Target: the outer membrane lipoprotein BamD-like domain-containing protein from Nitrospira.

Target sequence: MKTARLVLCALCITVLFGCSDKAKELLETAAFEESQSNFPHALEIYQELARTYPESREGEIARARIADLKSRQ

Starting nanobody (VHH), numbered sequentially along the chain: ELQLVESGGGLVQAGGSLTVSCAASGFDFRNAYLGWSRQAPGKERELVAYIIYFDQTFYEDTVKGRFTISRDNAKNTLYLQMNSLKPEDTAMYYCARRSEPGAPYDYWGQGTQVTVSG

Predicted complex (target, then binder):
């Protein structure tokens, strides 16, 4: 089974539009985990989003969520 | 027992504004992914705006800057404020929900018709 995270981003050099969809998918997944009170898992996904797509709107949102979640820990 | 009831549609002149509402019940409203779809005659239904946990909003490019999605968790009501309306915005507008990422959006209402003349 392939891990899709960095491999998909590396392929974005050739399929740039796919990267924006992946950033949105990560944000939606992390937000879902947060809504279910799975804070460690949500934090992990937000951190991957911010690291992998730092210049995206989704990455900016993720950094804000990371700060908020860590301030409540 | 899920219910989504759209209202507020009508006839409006091009350049005008209109707000449609969706009354929801039967699910965890504040944690759900909620959105508005529209279907014009002869076209496929398209999701035009949605809102996720912590009220982060997303818009289709054709409505960005003109439409604003919001919700009132105390009233279990989803809103779509539509400004600078164009004839191509004419469609039946449907409230939509999905329970998790990757799930299909569900539609339970009959929609509310928005007609933009001019």
């Amino acid at each position: 089974m392939k891990t899709a995270r960095l491999v998909l981003c590396a392929l974005c050099i050739t399929v740039l539009f796919g990267c924006s969809d992946k950033a949105k998918e990560l944000l939606e997944t992390a937000a879902f985990e947060e809504s279910q009170s799975n804070f460690p898992h949500a934090l992990e996904i937000y951190q991957e989003l911010a690291r992998t797509y730092p210049e995206s709107r989704e990455g900016e949102i993720a950094r804000a969520r990371i700060a908020d979640l860590k301030s409540r820990q | 027992e899920l219910q989504l009831v759209e209202s507020g549609g009508g006839l409006v002149q091009a350049g005008g504004s209109l707000t449609v509402s969706c009354a929801a019940s039967g699910f965890d409203f504040r944690n759900a992914y909620l959105g508005w779809s529209r279907q014009a005659p002869g076209k496929e239904r398209e999701l035009v705006a949605y809102i996720i946990y912590f009220d982060q909003t997303f818009y289709e490019d054709t409505v960005k800057g003109r439409f604003t999605i919001s919700r009132d968790n105390a009233k279990n009501t989803l809103y779509l404020q539509m400004n600078s309306l164009k004839p191509e915005d004419t469609a039946m507008y449907y409230c939509a929900r999905r329970s998790e990422p990757g799930a299909p959006y569900d539609y339970w209402g009959q929609g509310t018709q928005v007609t933009v003349s001019g």

All structures and outcomes came from computed predictions of the complex, and none was measured.

## Step 1: position 54

Mutating F to K at position 54, in the binder's CDR2, ranked lower than the starting design. Neither version could be placed reliably on the target, so contacts could not explain the drop. The start remained the current lead.

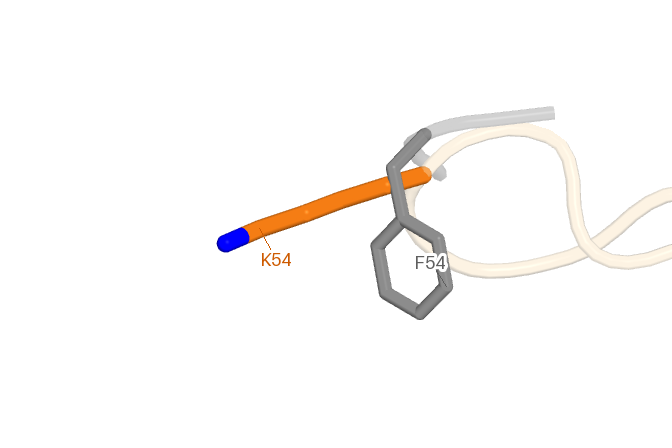
F to K at position 54, with the old binder laid onto the new pose, the old side chain gray and the new one orange; target residues, blue in close-ups, are too distant to appear here. The close-ups each come from a single predicted structure, whose polar contacts are dashed; the text goes by what most predictions agree on, which may be fewer bonds.

## Step 2: position 101

In CDR3, P to T at position 101 was predicted to diminish binding. The binder's placement was uncertain both before and after, which left the cause open. Proline stayed.

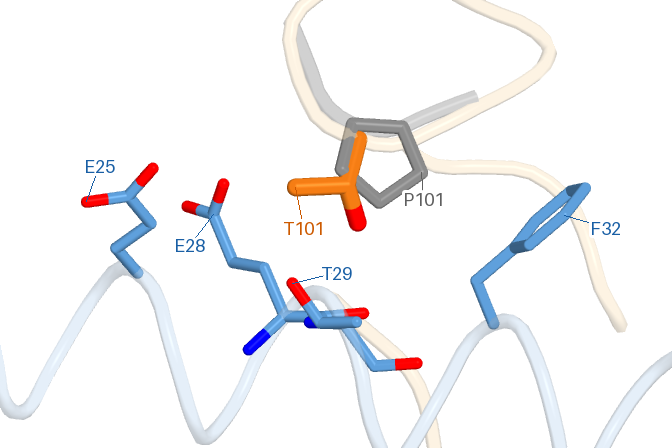
P to T at position 101, with target E25, E28, T29 and F32.

## Step 3: position 56

Changing Q to I at position 56, in CDR2, ranked higher. The model now settled on a pose, with I56 resting against target L27 and I61. These aliphatic helix residues probably suited a hydrophobic partner better than a polar amide. This variant became the current lead.

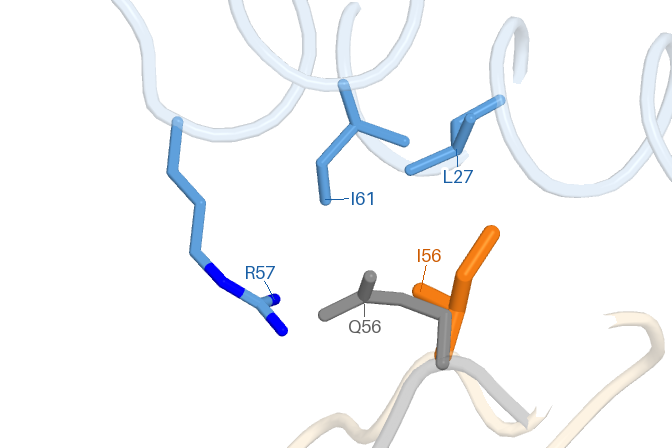
Q to I at position 56, with target L27, R57 and I61.

## Step 4: position 33

The CDR1 mutation Y to F at position 33 was predicted to stabilize the complex and was carried forward. Tyrosine had hydrogen-bonded to the backbone of target E28 and F32 while leaning on F32. Phenylalanine gave up that bonding and packed against both residues, and binder F58 lost its contact with target E28. A helix backbone is largely hydrogen-bonded already, so burying a hydroxyl against it may have cost more than it returned.

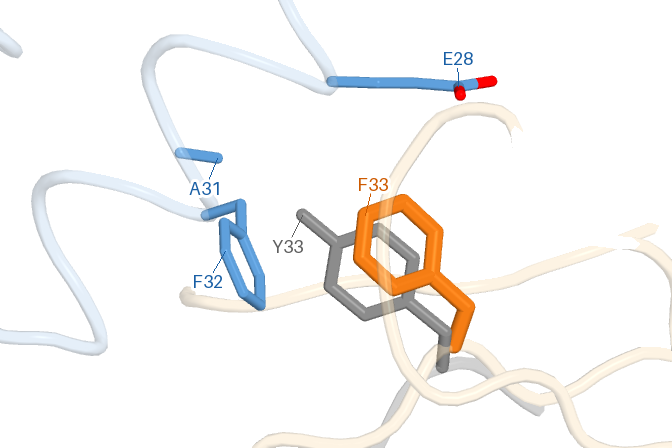
Y to F at position 33, with target E28, A31 and F32.

## Step 5: position 58

With F to A at position 58, in CDR2, the design ranked far lower. The ring had lain against target K24, and without it no dependable pose emerged. A methyl group was presumably too small to cover the lysine's long hydrocarbon stem. F58 was retained.

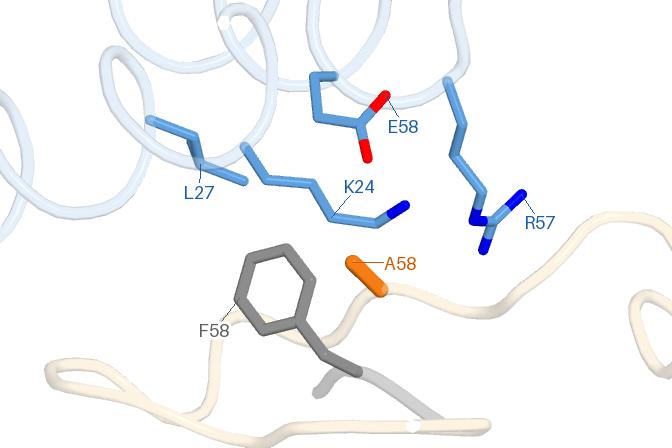
F to A at binder position 58, with target K24, L27, R57 and E58.

## Step 6: position 100

E to G at position 100, in CDR3, left predicted binding about the same. Glutamate had packed against target F32, whereas glycine only grazed it. That side-chain contact apparently contributed little, and the current lead kept E100.

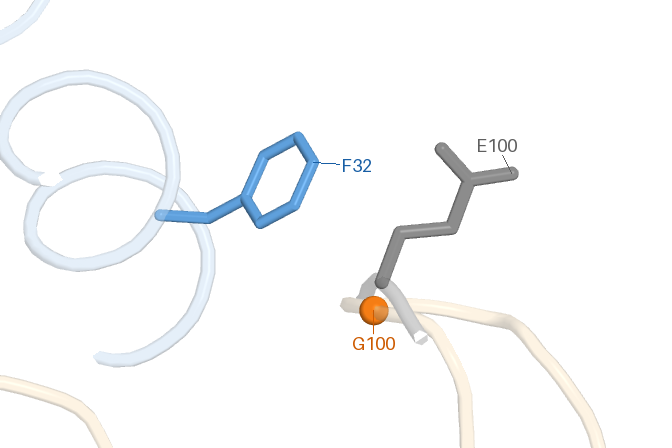
E to G at position 100, beside target F32.

## Step 7: position 58

Mutating F to D at position 58 was predicted to destabilize the complex severely and was set aside. Phenylalanine had covered target K24, but the aspartate variant could not be positioned with confidence. A charge complementary to lysine seemed a poor substitute for the broad surface of a ring.

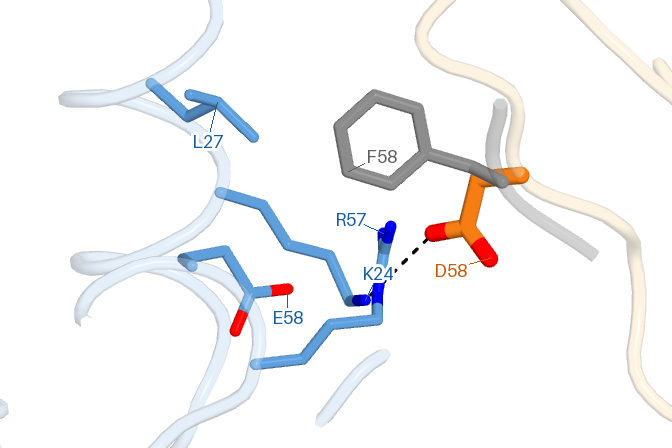
F to D at binder position 58, with target K24, L27, R57 and E58.

## Step 8: position 58

The variant with F to Y at position 58 ranked about level with the current lead. Tyrosine preserved the packing against target K24 and added a hydrogen bond to target E58. The shared ring was probably what mattered, with the new bond merely replacing one to water. The current lead was unchanged.

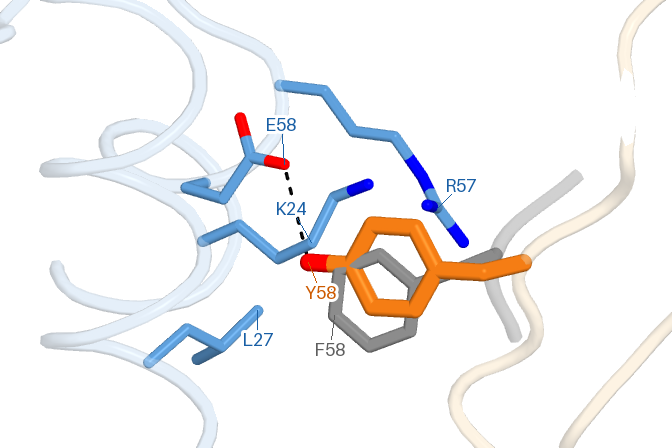
F to Y at binder position 58, with target K24, L27, R57 and E58.

## Step 9: position 54

F to E at position 54 was predicted to diminish binding sharply. In the current lead the ring sat against target E34 and R65, while with glutamate the pose became uncertain. Any attraction to the arginine apparently failed to make up for the lost aromatic packing. The mutation was dropped.

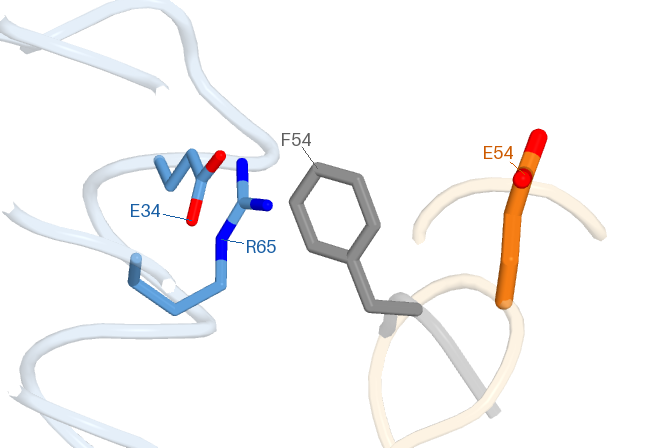
F to E at position 54, with target E34 and R65.

## Step 10: position 57

A change of T to L at position 57, in CDR2, ranked lower and was not kept. Both residues made a backbone hydrogen bond to target R57, so the contacts did not explain the loss. Threonine's preference for extended strands may have helped hold the local shape.

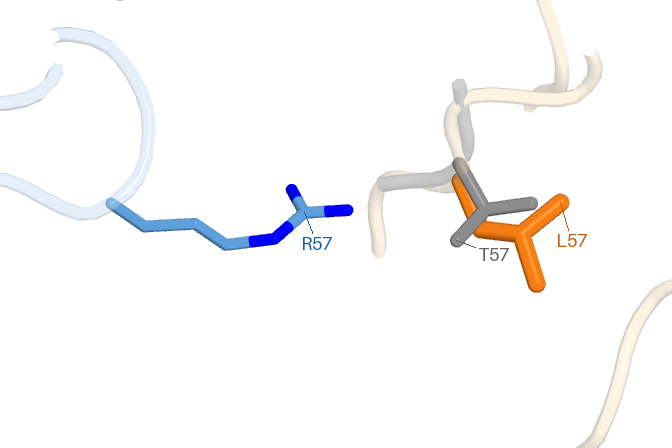
T to L at binder position 57, beside target R57.

## Step 11: position 53

In CDR2, Y to P at position 53 was predicted to boost binding greatly. Tyrosine had touched target A31, E34 and S35. Proline kept only A31 and S35, but the neighboring binder residue F54 now reached those same residues too. The compact, rigid proline plausibly made room for that ring or shaped the loop to seat it on the helix. This variant became the current lead.

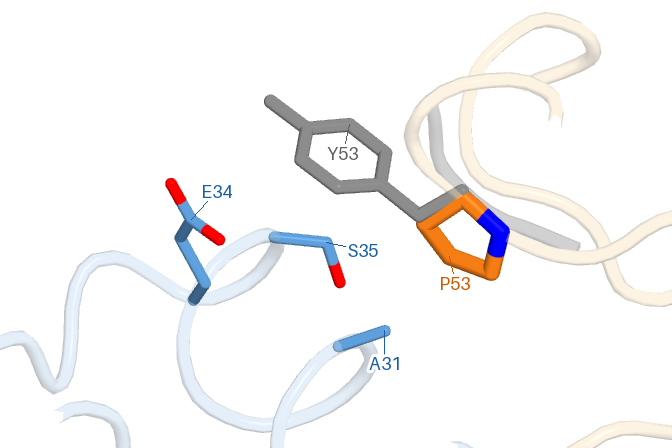
Y to P at position 53, with target A31, E34 and S35.

## Step 12: position 33

The reversal F to Y at position 33 ranked lower. Tyrosine kept the ring's contacts with target E28 and F32 and restored hydrogen bonding to their backbone, but binder P53 lost touch with target A31. As in step 4, the hydroxyl appeared to be a burden, here perhaps by nudging CDR2. F33 stayed.

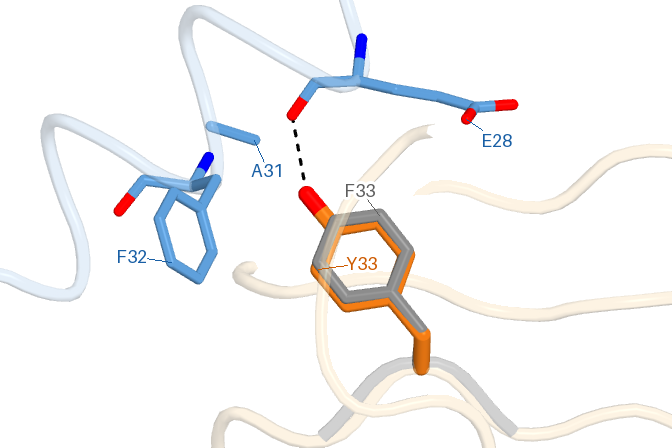
F to Y at position 33, with target E28, A31 and F32.

## Step 13: position 58

Repeated with P53 in place, F to D at position 58 ranked far lower and was discarded. This time the pose was interpretable: aspartate traded the ring's packing against target K24 for a salt bridge, but also sat near the negative charge of target E58. Binder Y50 lost its packing against target E28, as did binder P53 against target A31. Repulsion and looser packing likely outweighed the salt bridge.

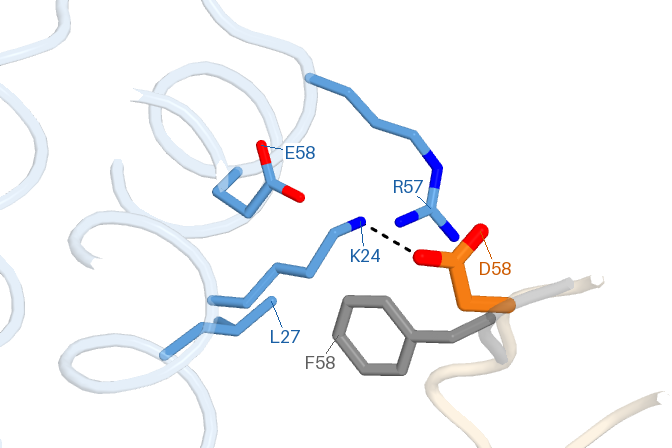
F to D at binder position 58, with target K24, L27, R57 and E58.

## Step 14: position 101

Mutating P to V at position 101 was predicted to destabilize the complex. Proline had nestled against target E28, T29 and F32, while valine reached only E28, and binder P53 came away from target A31. Since threonine had also ranked lower, proline's ring shape or backbone restraint probably suited this spot. It was retained.

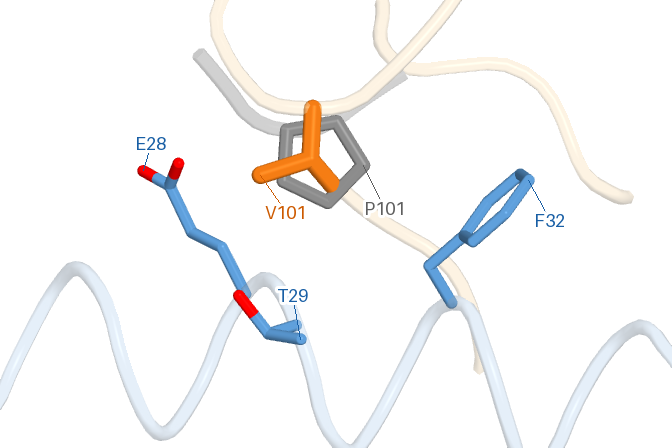
P to V at position 101, with target E28, T29 and F32.

## Step 15: position 99

The ranking hardly moved with S to R at position 99, in CDR3. Either residue only brushed target F32, and the longer, charged side chain found no new partner. The current lead kept serine.

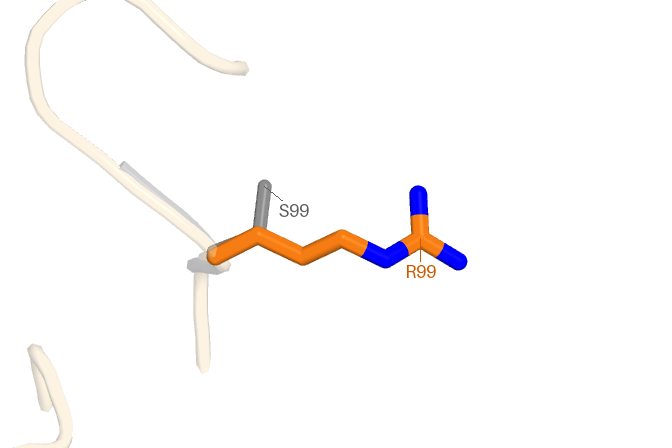
S to R at position 99, with no target residue near enough to draw.

## Step 16: position 33

F to E at position 33 was predicted to diminish binding greatly. Packing against target E28 and F32 gave way to a carboxylate close to the similarly charged E28. Binder F58 gained contact with target L27, while binder P53 lost target A31. Losing the ring and adding repulsion probably both hurt, and the mutation was rejected.

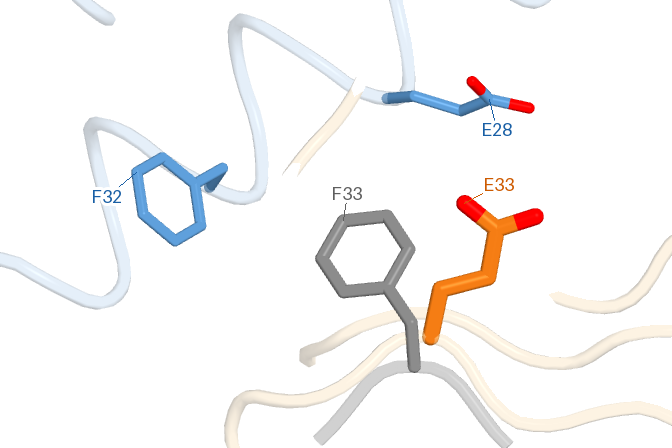
F to E at position 33, with target E28 and F32.

## Step 17: position 30

In CDR1, R to S at position 30 left the predicted stability of the complex essentially unchanged. Neither residue engaged the target consistently, which likely explained the tolerance. R30 remained.

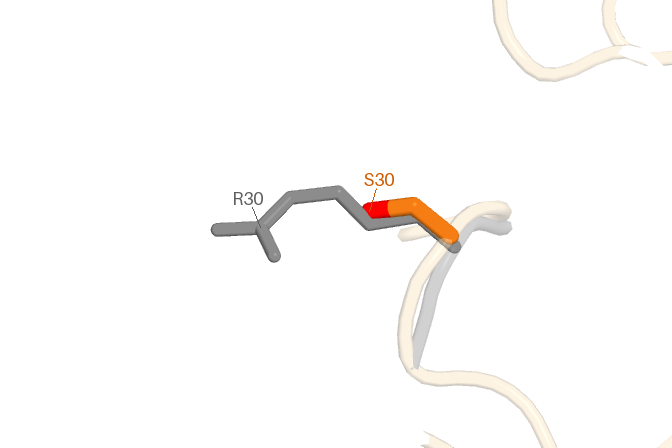
R to S at position 30, with no target residue close enough to show.

## Step 18: position 54

The variant carrying F to S at position 54 ranked far lower. Phenylalanine had spanned target A31, E34, S35 and R65, whereas serine scarcely reached E34. Together with the lysine and glutamate results, this suggested a need for a large, nonpolar surface here. The current lead stood.

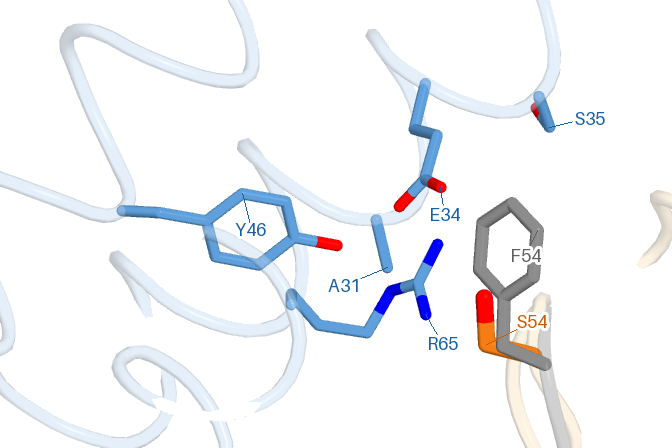
F to S at position 54, with target A31, E34, S35, Y46 and R65.

## Final design

The best design overall combined Q to I at position 56, Y to F at position 33 and Y to P at position 53. It ranked far higher than the start, and its interface was predicted with confidence.

Final sequence: ELQLVESGGGLVQAGGSLTVSCAASGFDFRNAFLGWSRQAPGKERELVAYIIPFDITFYEDTVKGRFTISRDNAKNTLYLQMNSLKPEDTAMYYCARRSEPGAPYDYWGQGTQVTVSG

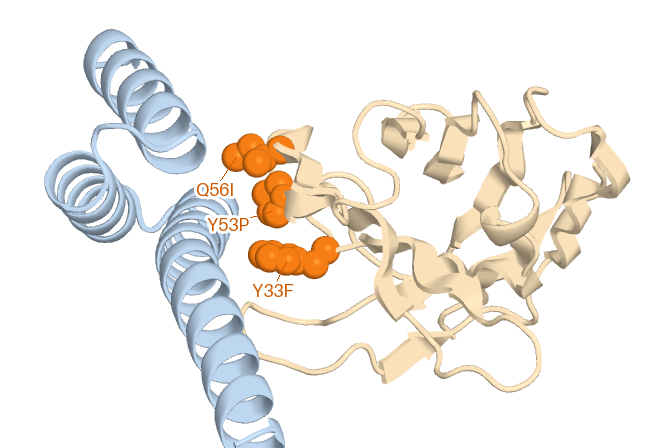
The whole final complex, with the target pale blue, the binder pale orange and side chains that differ from the start as orange spheres.

## What this target wants from a binder

The predictions favored nonpolar side chains fitted closely to the target's helices, even where those helices carried charged residues. Binder CDR2 supplied much of this: proline at 53 against target A31 and S35, phenylalanine at 54 across target A31, E34, S35 and R65, isoleucine at 56 on target L27 and I61, and either phenylalanine or tyrosine at 58 on target K24. Around target E28 and F32, they favored phenylalanine at binder position 33 and proline at 101.

Polar contacts accompanied this packing. Binder T57, preferred over leucine, made a backbone hydrogen bond to target R57. Target E28 formed a hydrogen bond with binder Y50 and a salt bridge with binder R98, although neither position was varied. Binder positions 30, 99 and 100 tolerated the single substitution tried at each.

The predictions argued against small or charged replacements for the rings at binder positions 54 and 58, acidic side chains beside target E28 or E58, a ring hydroxyl at 33, and loss of the proline at 101. In these models, an added hydrogen bond or salt bridge did not compensate for lost packing.